Biochemist: What is the target, and what are we starting from?

Structural biologist: It is a Pseudomonas antitoxin with an Xre/MbcA/ParS toxin-binding domain, possibly just one domain of the protein. The binder is a nanobody. Structures and binding effects alike come from computer modelling, not measurement.

Biochemist: Here are the sequences, each numbered sequentially rather than by an antibody scheme.

Target: MLHDLVHEGLPFEYLDRIASLLQAQRVVITKAICIAPSTLARRAIAGRFNAVESDRLVALVAVFEEALSLFENDVAAATEWMSSPVRGLGSKCPLDMLGTRVETKAVFDFIGQLERGVLV

Starting nanobody: QVQLVESGGGSAQPGGSLRLSCAVSGSIFSNTAVGWFRQAPGKQRELVARIRIKTGATNYADSVKGRFTISRDNGWNTVYLQSNSLKPEDSAVYYCNVKMNLSLIGLDVDYWGQGTQVTVSS

Predicted structure:
């Protein structure tokens, strides 16, 4: 049986690490990964997120890394962009698009288009 | 979430060729490497070939250099392993792998396919 950290669940401590990276409140992260407060409390006791929640956290960090590149490592600008409606994404916030594979891919493809248009 | 589905495995004669495909569903980030590993019975899983998305840089196991070529389509929806000059020693289950390096949190995340059997008759 093949294992990876996402299938086993990311340690709960990554929640606050990721929030710090985005310079954002914890609630910004928990909303983005679609976790209810009662479920979050159970995860804190368990010490780990489940596989779906962990995959969403990974996607969130990866989107943030791409947005940082787009905004020349300006954390505040990248986080603001991720928290704001984007017309090219149907007026959705990128942080609201991490709940499904299709929406997450749309965010990454859009960032890639912006980088190619800016750089090319 | 990333899902990986291998195809193109099967039987070949020595000296023959097979083209393995890995369909990648989900987001592939610029800090990602995509590759092929293999595992023969009684042996540990070993790297066969890897390609980095950002640079296009490739890495091959010494045992397959000059015979195997890793490639991808423009959208990174499919990664290929062209396996030429096959030998019985190449018989194994071949796994597609996606490794994401999340450098901001110091984490490497691996995703694996279920594998495809390659059998080279003697």
């Amino acid at each position: 049986m093949l294992h990876d950290l996402v299938h086993e669940g990311l340690p709960f401590e990554y929640l606050d690490r990721i929030a710090s990276l985005l310079q954002a409140q914890r609630v910004v992260i928990t909303k983005a990964i679609c976790i209810a407060p009662s479920t979050l409390a159970r995860r804190a006791i368990a010490g780990r997120f489940n596989a779906v929640e962990s995959d969403r956290l990974v996607a969130l960090v990866a989107v943030f890394e791409e947005a940082l590149s787009l905004f020349e490592n300006d954390v505040a600008a990248a986080t603001e962009w991720m928290s704001s409606p984007v017309r090219g994404l149907g007026s959705k916030c990128p942080l609201d698009m991490l709940g499904t594979r299709v929406e997450t891919k749309a965010v990454f493809d859009f960032i890639g288009q912006l980088e190619r248009g800016v750089l090319v | 979430q990333v899902q990986l589905v291998e195809s193109g495995g099967g039987s070949a004669q020595p000296g023959g060729s097979l083209r393995l495909s890995c369909a990648v569903s989900g987001s592939i980030f610029s800090n990602t490497a995509v590759g092929w590993f293999r595992q023969a019975p009684g042996k540990q899983r070993e790297l066969v070939a890897r390609i980095r998305i950002k640079t296009g840089a490739t890495n091959y196991a010494d045992s397959v250099k000059g015979r195997f070529t890793i490639s991808r389509d423009n959208g990174w929806n499919t990664v290929y392993l062209q396996s030429n000059s096959l030998k019985p020693e190449d018989s194994a289950v071949y796994y597609c792998n996606v490794k994401m390096n999340l450098s901001l949190i110091g984490l490497d995340v691996d995703y694996w396919g279920q594998g495809t059997q390659v059998t080279v008759s003697s």

Where is the site?

Structural biologist: It is mostly helical. The nanobody's CDR3 covers a hydrophobic patch that includes target L5, V6, Y14, L21, V58 and V61. CDR1 lies by target E65, E66 and F108, with R101 and K105 nearby.

Biochemist: The first candidate is N31D+I105H. In CDR1, N31 hydrogen-bonds to target E65, while I105 in CDR3 rests against target Y14, L21 and V61. What happens?

Structural biologist: It ranks far lower, with no reliable pose. Aspartate may repel E65, and histidine may be too polar for that patch, but the effects can't be separated.

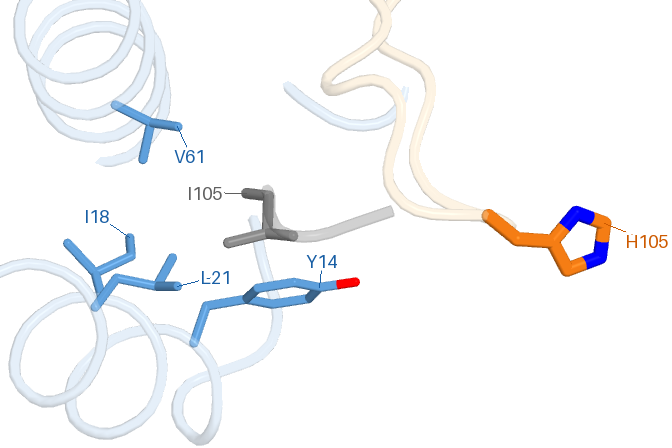
I105H laid onto the earlier pose near target Y14, I18, L21 and V61, with the old side chain gray, the new one orange and target residues blue. These views use one predicted model apiece and draw its polar contacts as dashes; the discussion ignores those that don't recur across predictions.

Biochemist: What about N101T in CDR3, where the asparagine only grazes target E65?

Structural biologist: Predicted affinity rises, making this the best design so far. Threonine is just as peripheral, so contacts don't explain the gain.

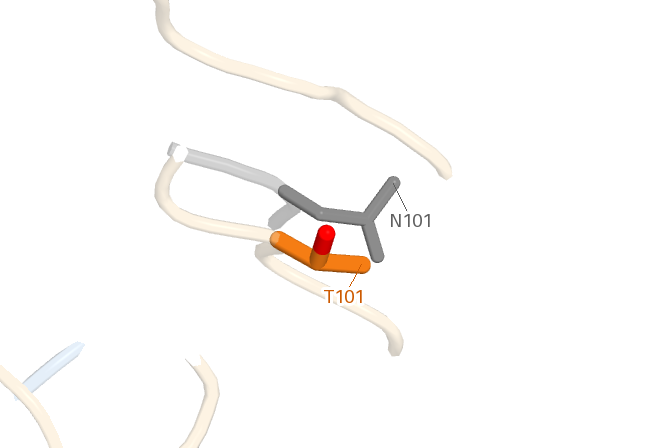
N101T, with no target residue close enough to draw.

Biochemist: In CDR1, F29 now leans on target A62 and E66. How does F29N fare?

Structural biologist: It ranks about level and isn't kept. Asparagine hydrogen-bonds to E65 and still meets E66. Binder M100 reaches target A62, while binder Y111 loses its hydrogen bond to target D55. The ring appears replaceable.

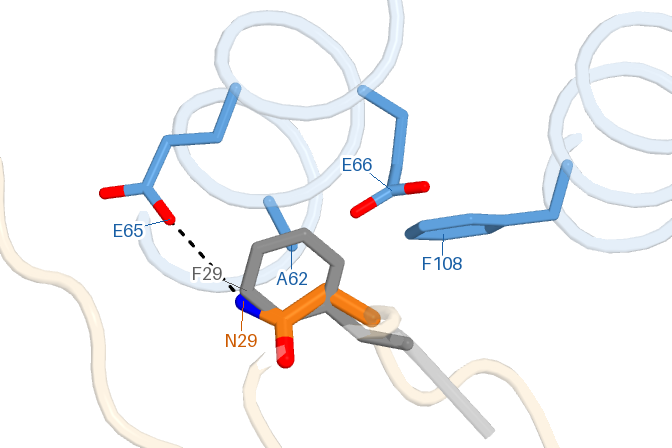
F29N with target A62, E65, E66 and F108.

Biochemist: Take I105W+L107A in CDR3. I105 has its hydrophobic contacts plus a backbone hydrogen bond to target R17, and L107 skims target L10 and Y14.

Structural biologist: Predicted affinity falls sharply, and the pose is uncertain. Tryptophan could crowd the patch, or alanine could leave a gap.

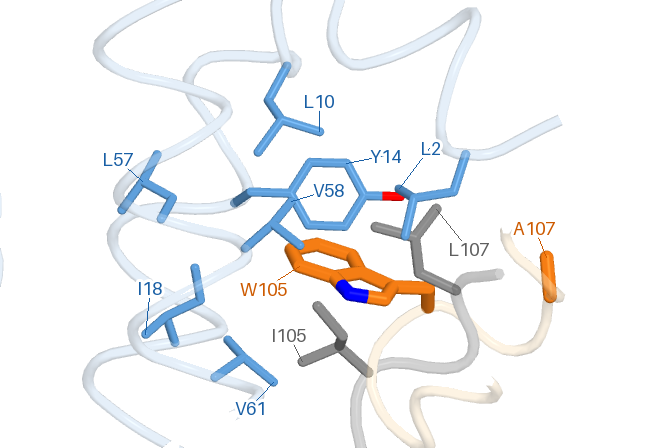
I105W+L107A with target L2, L10, Y14, I18, L57, V58 and V61.

Biochemist: And F29S+S103R? F29 sits against target A62 and E66, and S103 in CDR3 bonds to target E65 through its backbone.

Structural biologist: The pair ranks higher and becomes the best design so far. S29 only brushes A62, E66 and F108, and R103 keeps the backbone bond. A positive charge may suit this acidic area, though no salt bridge appears and neither substitution can take sole credit.

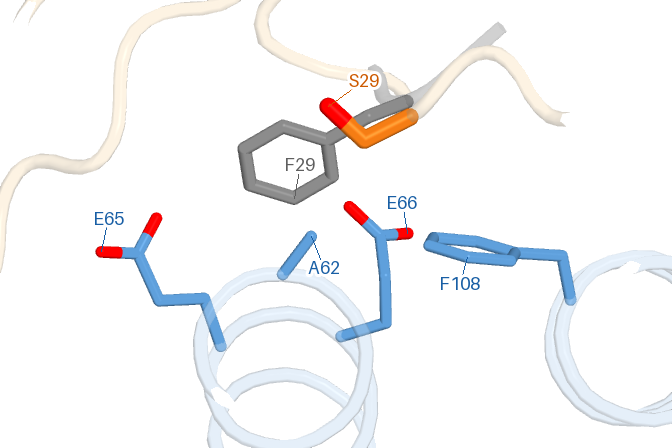
F29S with target A62, E65, E66 and F108.

Biochemist: What does S29R do to that light contact with target A62, E66 and F108?

Structural biologist: Predicted affinity is lower. Arginine forms salt bridges with E65 and E66 and lies against A62 and F108. However, binder S30 loses its backbone bond to E66, and binder L104 leaves target L68. Accommodating the new contacts may cost more than they return.

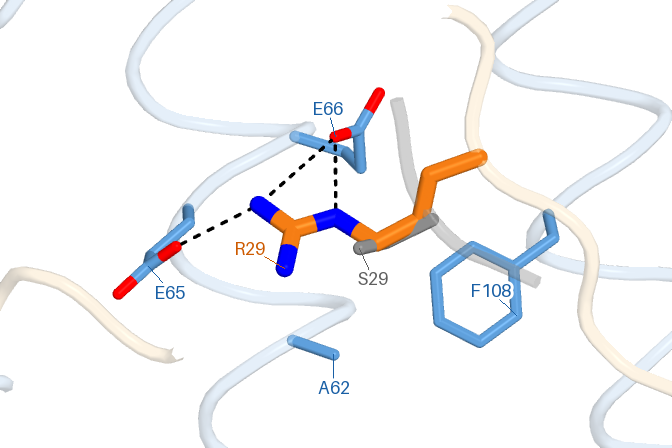
S29R with target A62, E65, E66 and F108.

Biochemist: Binder L107 currently touches target L5. What about L107P?

Structural biologist: It ranks much lower, without a trustworthy pose. Proline restricts the backbone and lacks leucine's reach, so it may distort CDR3 or forfeit that contact.

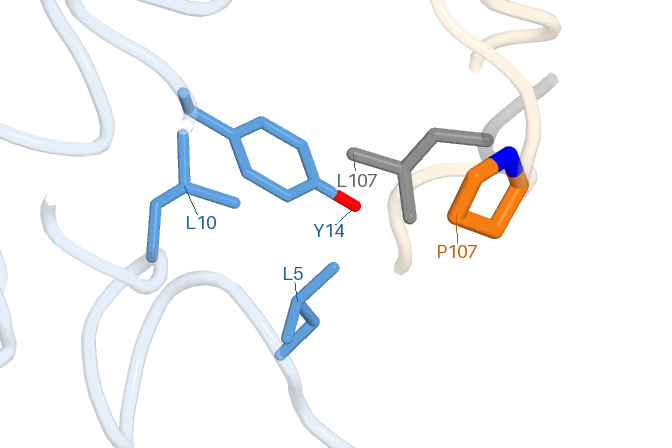
L107P with target L5, L10 and Y14.

Biochemist: Also in CDR3 is L102D+L104V. L102 covers target V58, V61 and A62. L104 meets target L21, F64, E65 and L68, and its backbone bonds to E65.

Structural biologist: Predicted affinity drops steeply, and no dependable pose emerges. Burying aspartate on a nonpolar surface is probably costly, and the shorter valine may fall short of its partners. Either could be responsible.

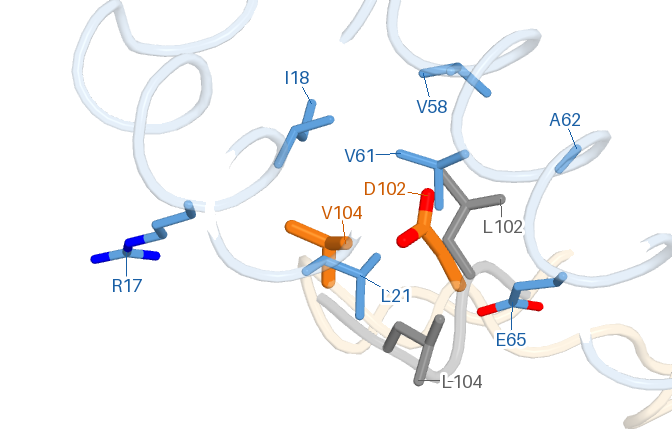
L102D+L104V with target R17, I18, L21, V58, V61, A62 and E65.

Biochemist: In CDR1, S27 hydrogen-bonds to the backbone of target K105 and touches target F108. How does S27N compare?

Structural biologist: Predicted affinity is essentially unchanged, so serine stays. Asparagine preserves both interactions and adds packing against T104 and K105, apparently to little benefit.

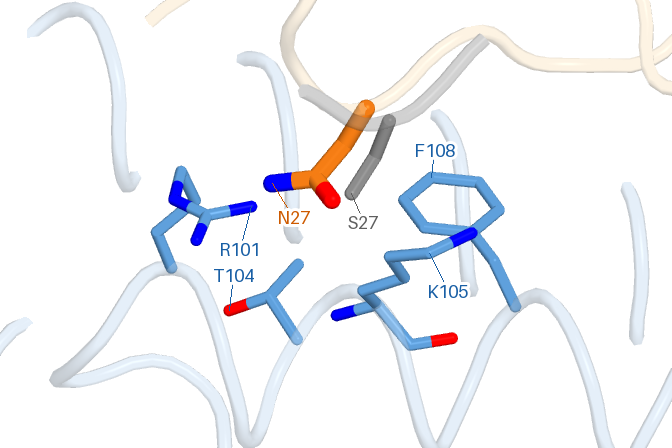
S27N with target R101, T104, K105 and F108.

Biochemist: And S27I, replacing that same hydrogen-bonding serine?

Structural biologist: It ranks about the same and isn't adopted. Isoleucine trades the bond for contact with target A59 and T104, keeping F108. The bond seems dispensable.

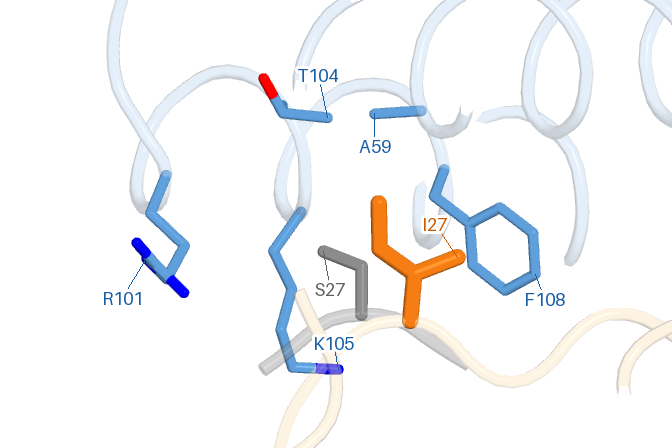
S27I with target A59, R101, T104, K105 and F108.

Biochemist: What about S27G, which removes the side chain facing target K105 and F108?

Structural biologist: Predicted affinity is higher, and this is now the best design so far. Glycine hardly meets either residue, but in the nanobody's framework Q1 gains a hydrogen bond to the backbone of target L98, and Q3 settles against target R101. Some contacts go, including binder L104 with target L68 and binder I105 with target R17. Extra room or flexibility may let the N-terminus seat better.

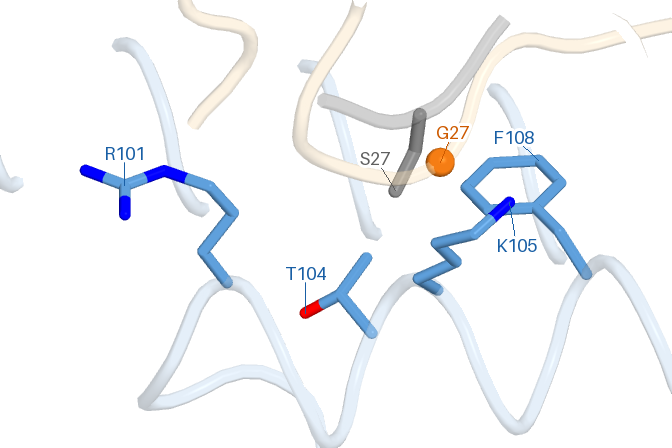
S27G with target R101, T104, K105 and F108.

Biochemist: Its neighbor G26 has only faint contact with target R101 and K105. What does G26Y give?

Structural biologist: Predicted affinity falls. Tyrosine reaches target A59 and binder N31 bonds to target E65, but Q1 loses its bond to L98. The ring may disturb the N-terminus.

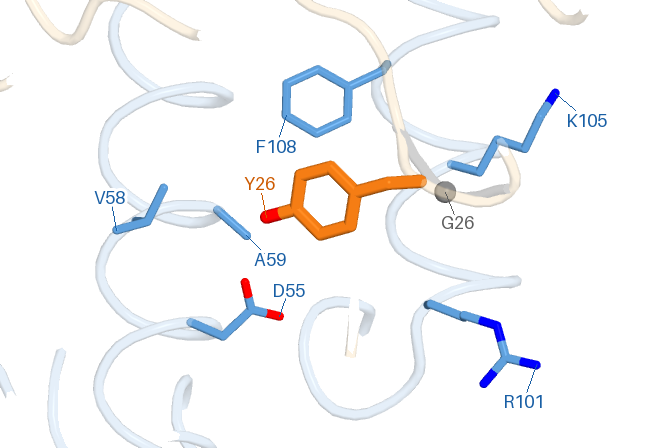
G26Y with target D55, V58, A59, R101, K105 and F108.

Biochemist: Back in CDR3, T101 is barely within reach of target E65. And T101F?

Structural biologist: The ranking hardly moves, so threonine remains. Phenylalanine makes equally little contact, suggesting there is room here but little to grip.

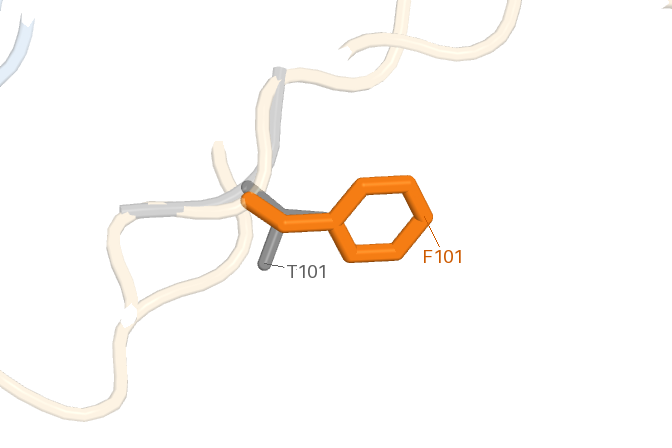
T101F, with no target residue near enough to show.

Biochemist: Binder S29 now rests on target E66 and F108. What happens with S29W?

Structural biologist: Predicted affinity holds roughly steady, and serine is retained. The pose shifts, with tryptophan spanning target A59, R101, T104, K105 and F108 and bonding to R101's backbone. Meanwhile, binder Q1 lets go of target D55 and L98, so gains and losses plausibly cancel.

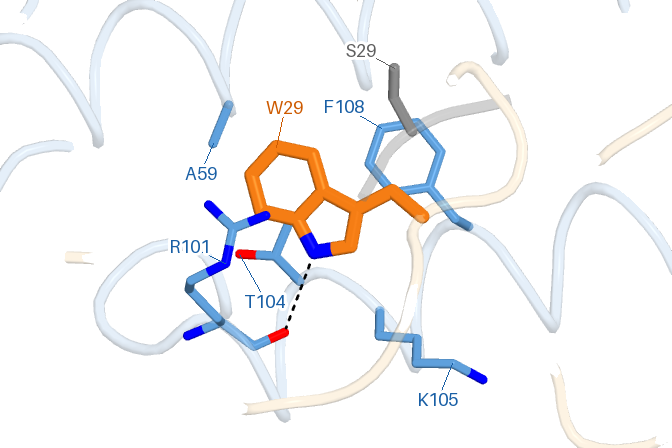
S29W with target A59, R101, T104, K105 and F108, the old binder laid onto the new pose.

Biochemist: G27S+S29F restores both starting residues. G27 grazes target K105 and F108, and S29 contacts target E66 and F108.

Structural biologist: That candidate ranks far lower. F29 lies against A62 and F108, and S27 makes only glancing contacts. Q1 loses its bond to L98, and Q3 parts from R101. This fits the idea that G27 helps seat the N-terminus, though F29's share is unresolved.

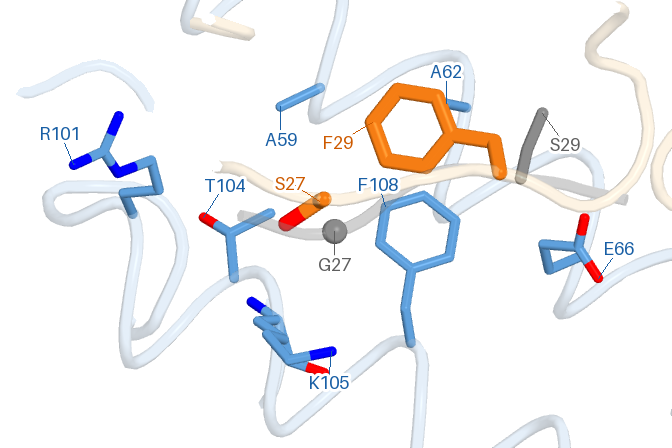
G27S+S29F with target A59, A62, E66, R101, T104, K105 and F108.

Biochemist: What about I105Q, with the isoleucine now against target Y14 and V61?

Structural biologist: Predicted affinity is lower. Glutamine hydrogen-bonds to target R17 but gives up the hydrophobic packing, which is probably worth more.

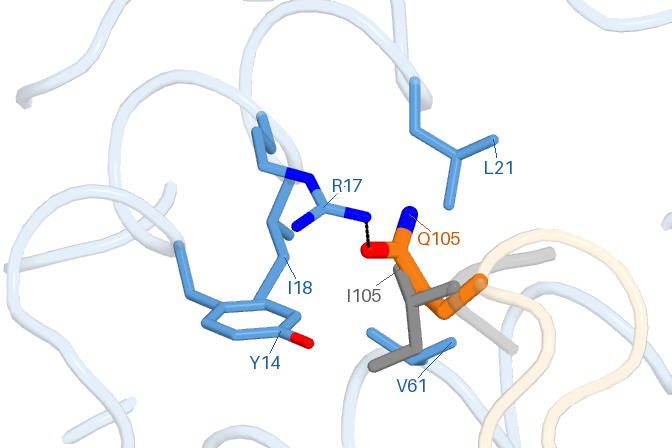
I105Q with target Y14, R17, I18, L21 and V61.

Biochemist: In CDR1, I28 scarcely touches target F108. How does I28F do?

Structural biologist: It ranks lower. The ring gets no better hold on F108. Binder N31 and I105 gain bonds to target E65 and R17 respectively, but Q3 loses its hydrogen bond to R101, so the effect may be indirect.

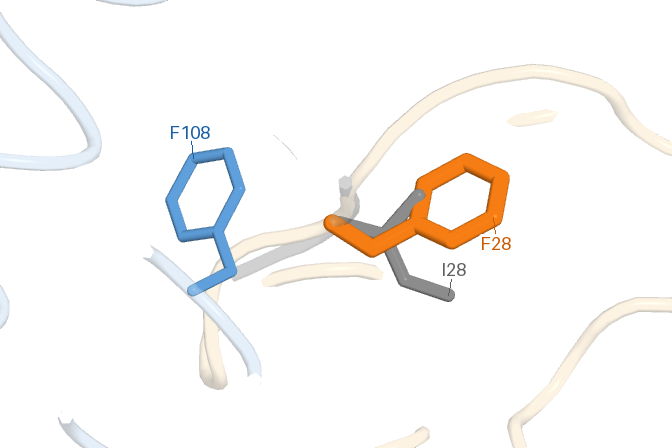
I28F with target F108.

Biochemist: And M100L in CDR3, where methionine brushes target V58 and A62?

Structural biologist: Predicted affinity falls. Leucine packs against A62, and binder N31 bonds to target E65. The contacts don't account for the decline.

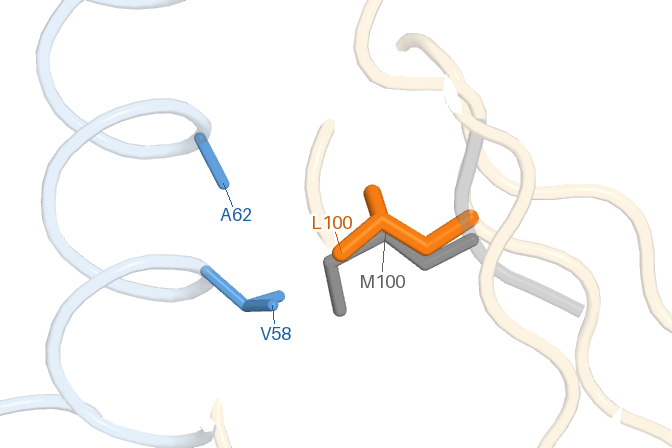
M100L with target V58 and A62.

Biochemist: Which design comes out on top?

Structural biologist: The one carrying S27G+F29S+N101T+S103R. It ranks far higher than the start, with moderate confidence in its predicted interface.

Final nanobody: QVQLVESGGGSAQPGGSLRLSCAVSGGISSNTAVGWFRQAPGKQRELVARIRIKTGATNYADSVKGRFTISRDNGWNTVYLQSNSLKPEDSAVYYCNVKMTLRLIGLDVDYWGQGTQVTVSS

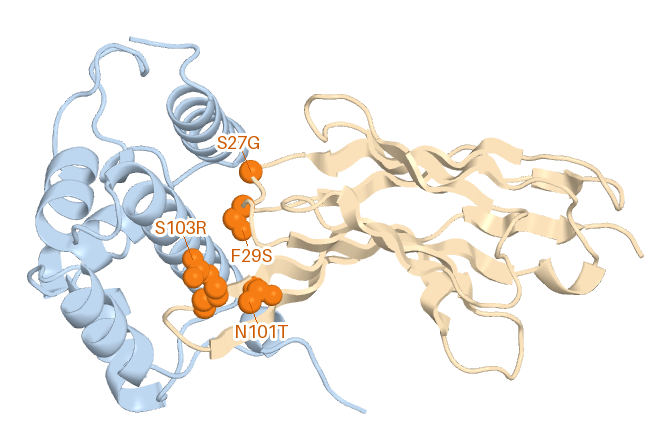
The whole final complex, with the target pale blue, the binder pale orange and side chains that differ from the start as orange spheres.

Biochemist: So what does this target want from a binder?

Structural biologist: The predictions favor aliphatic side chains in CDR3: L102 on target V58, V61 and A62, L104 on F64, I105 on Y14 and V61, and L107 on L5. The evidence is most direct for I105 and L107, since L102 and L104 change only together. Around that core, the backbones of binder R103 and L104 bond to target E65, binder S30 to E66, and binder Y111 to D55.

They also favor glycine at binder positions 26 and 27, apparently letting Q1 and Q3 engage the target around L98 and R101. Threonine or phenylalanine serves at binder position 101, and I28 and M100 are best left alone. Serine suffices at 29, where tryptophan ties and arginine ranks lower. Avoid polar replacements in the hydrophobic core and proline at 107, and don't assume that an added salt bridge or a larger contact patch raises predicted affinity.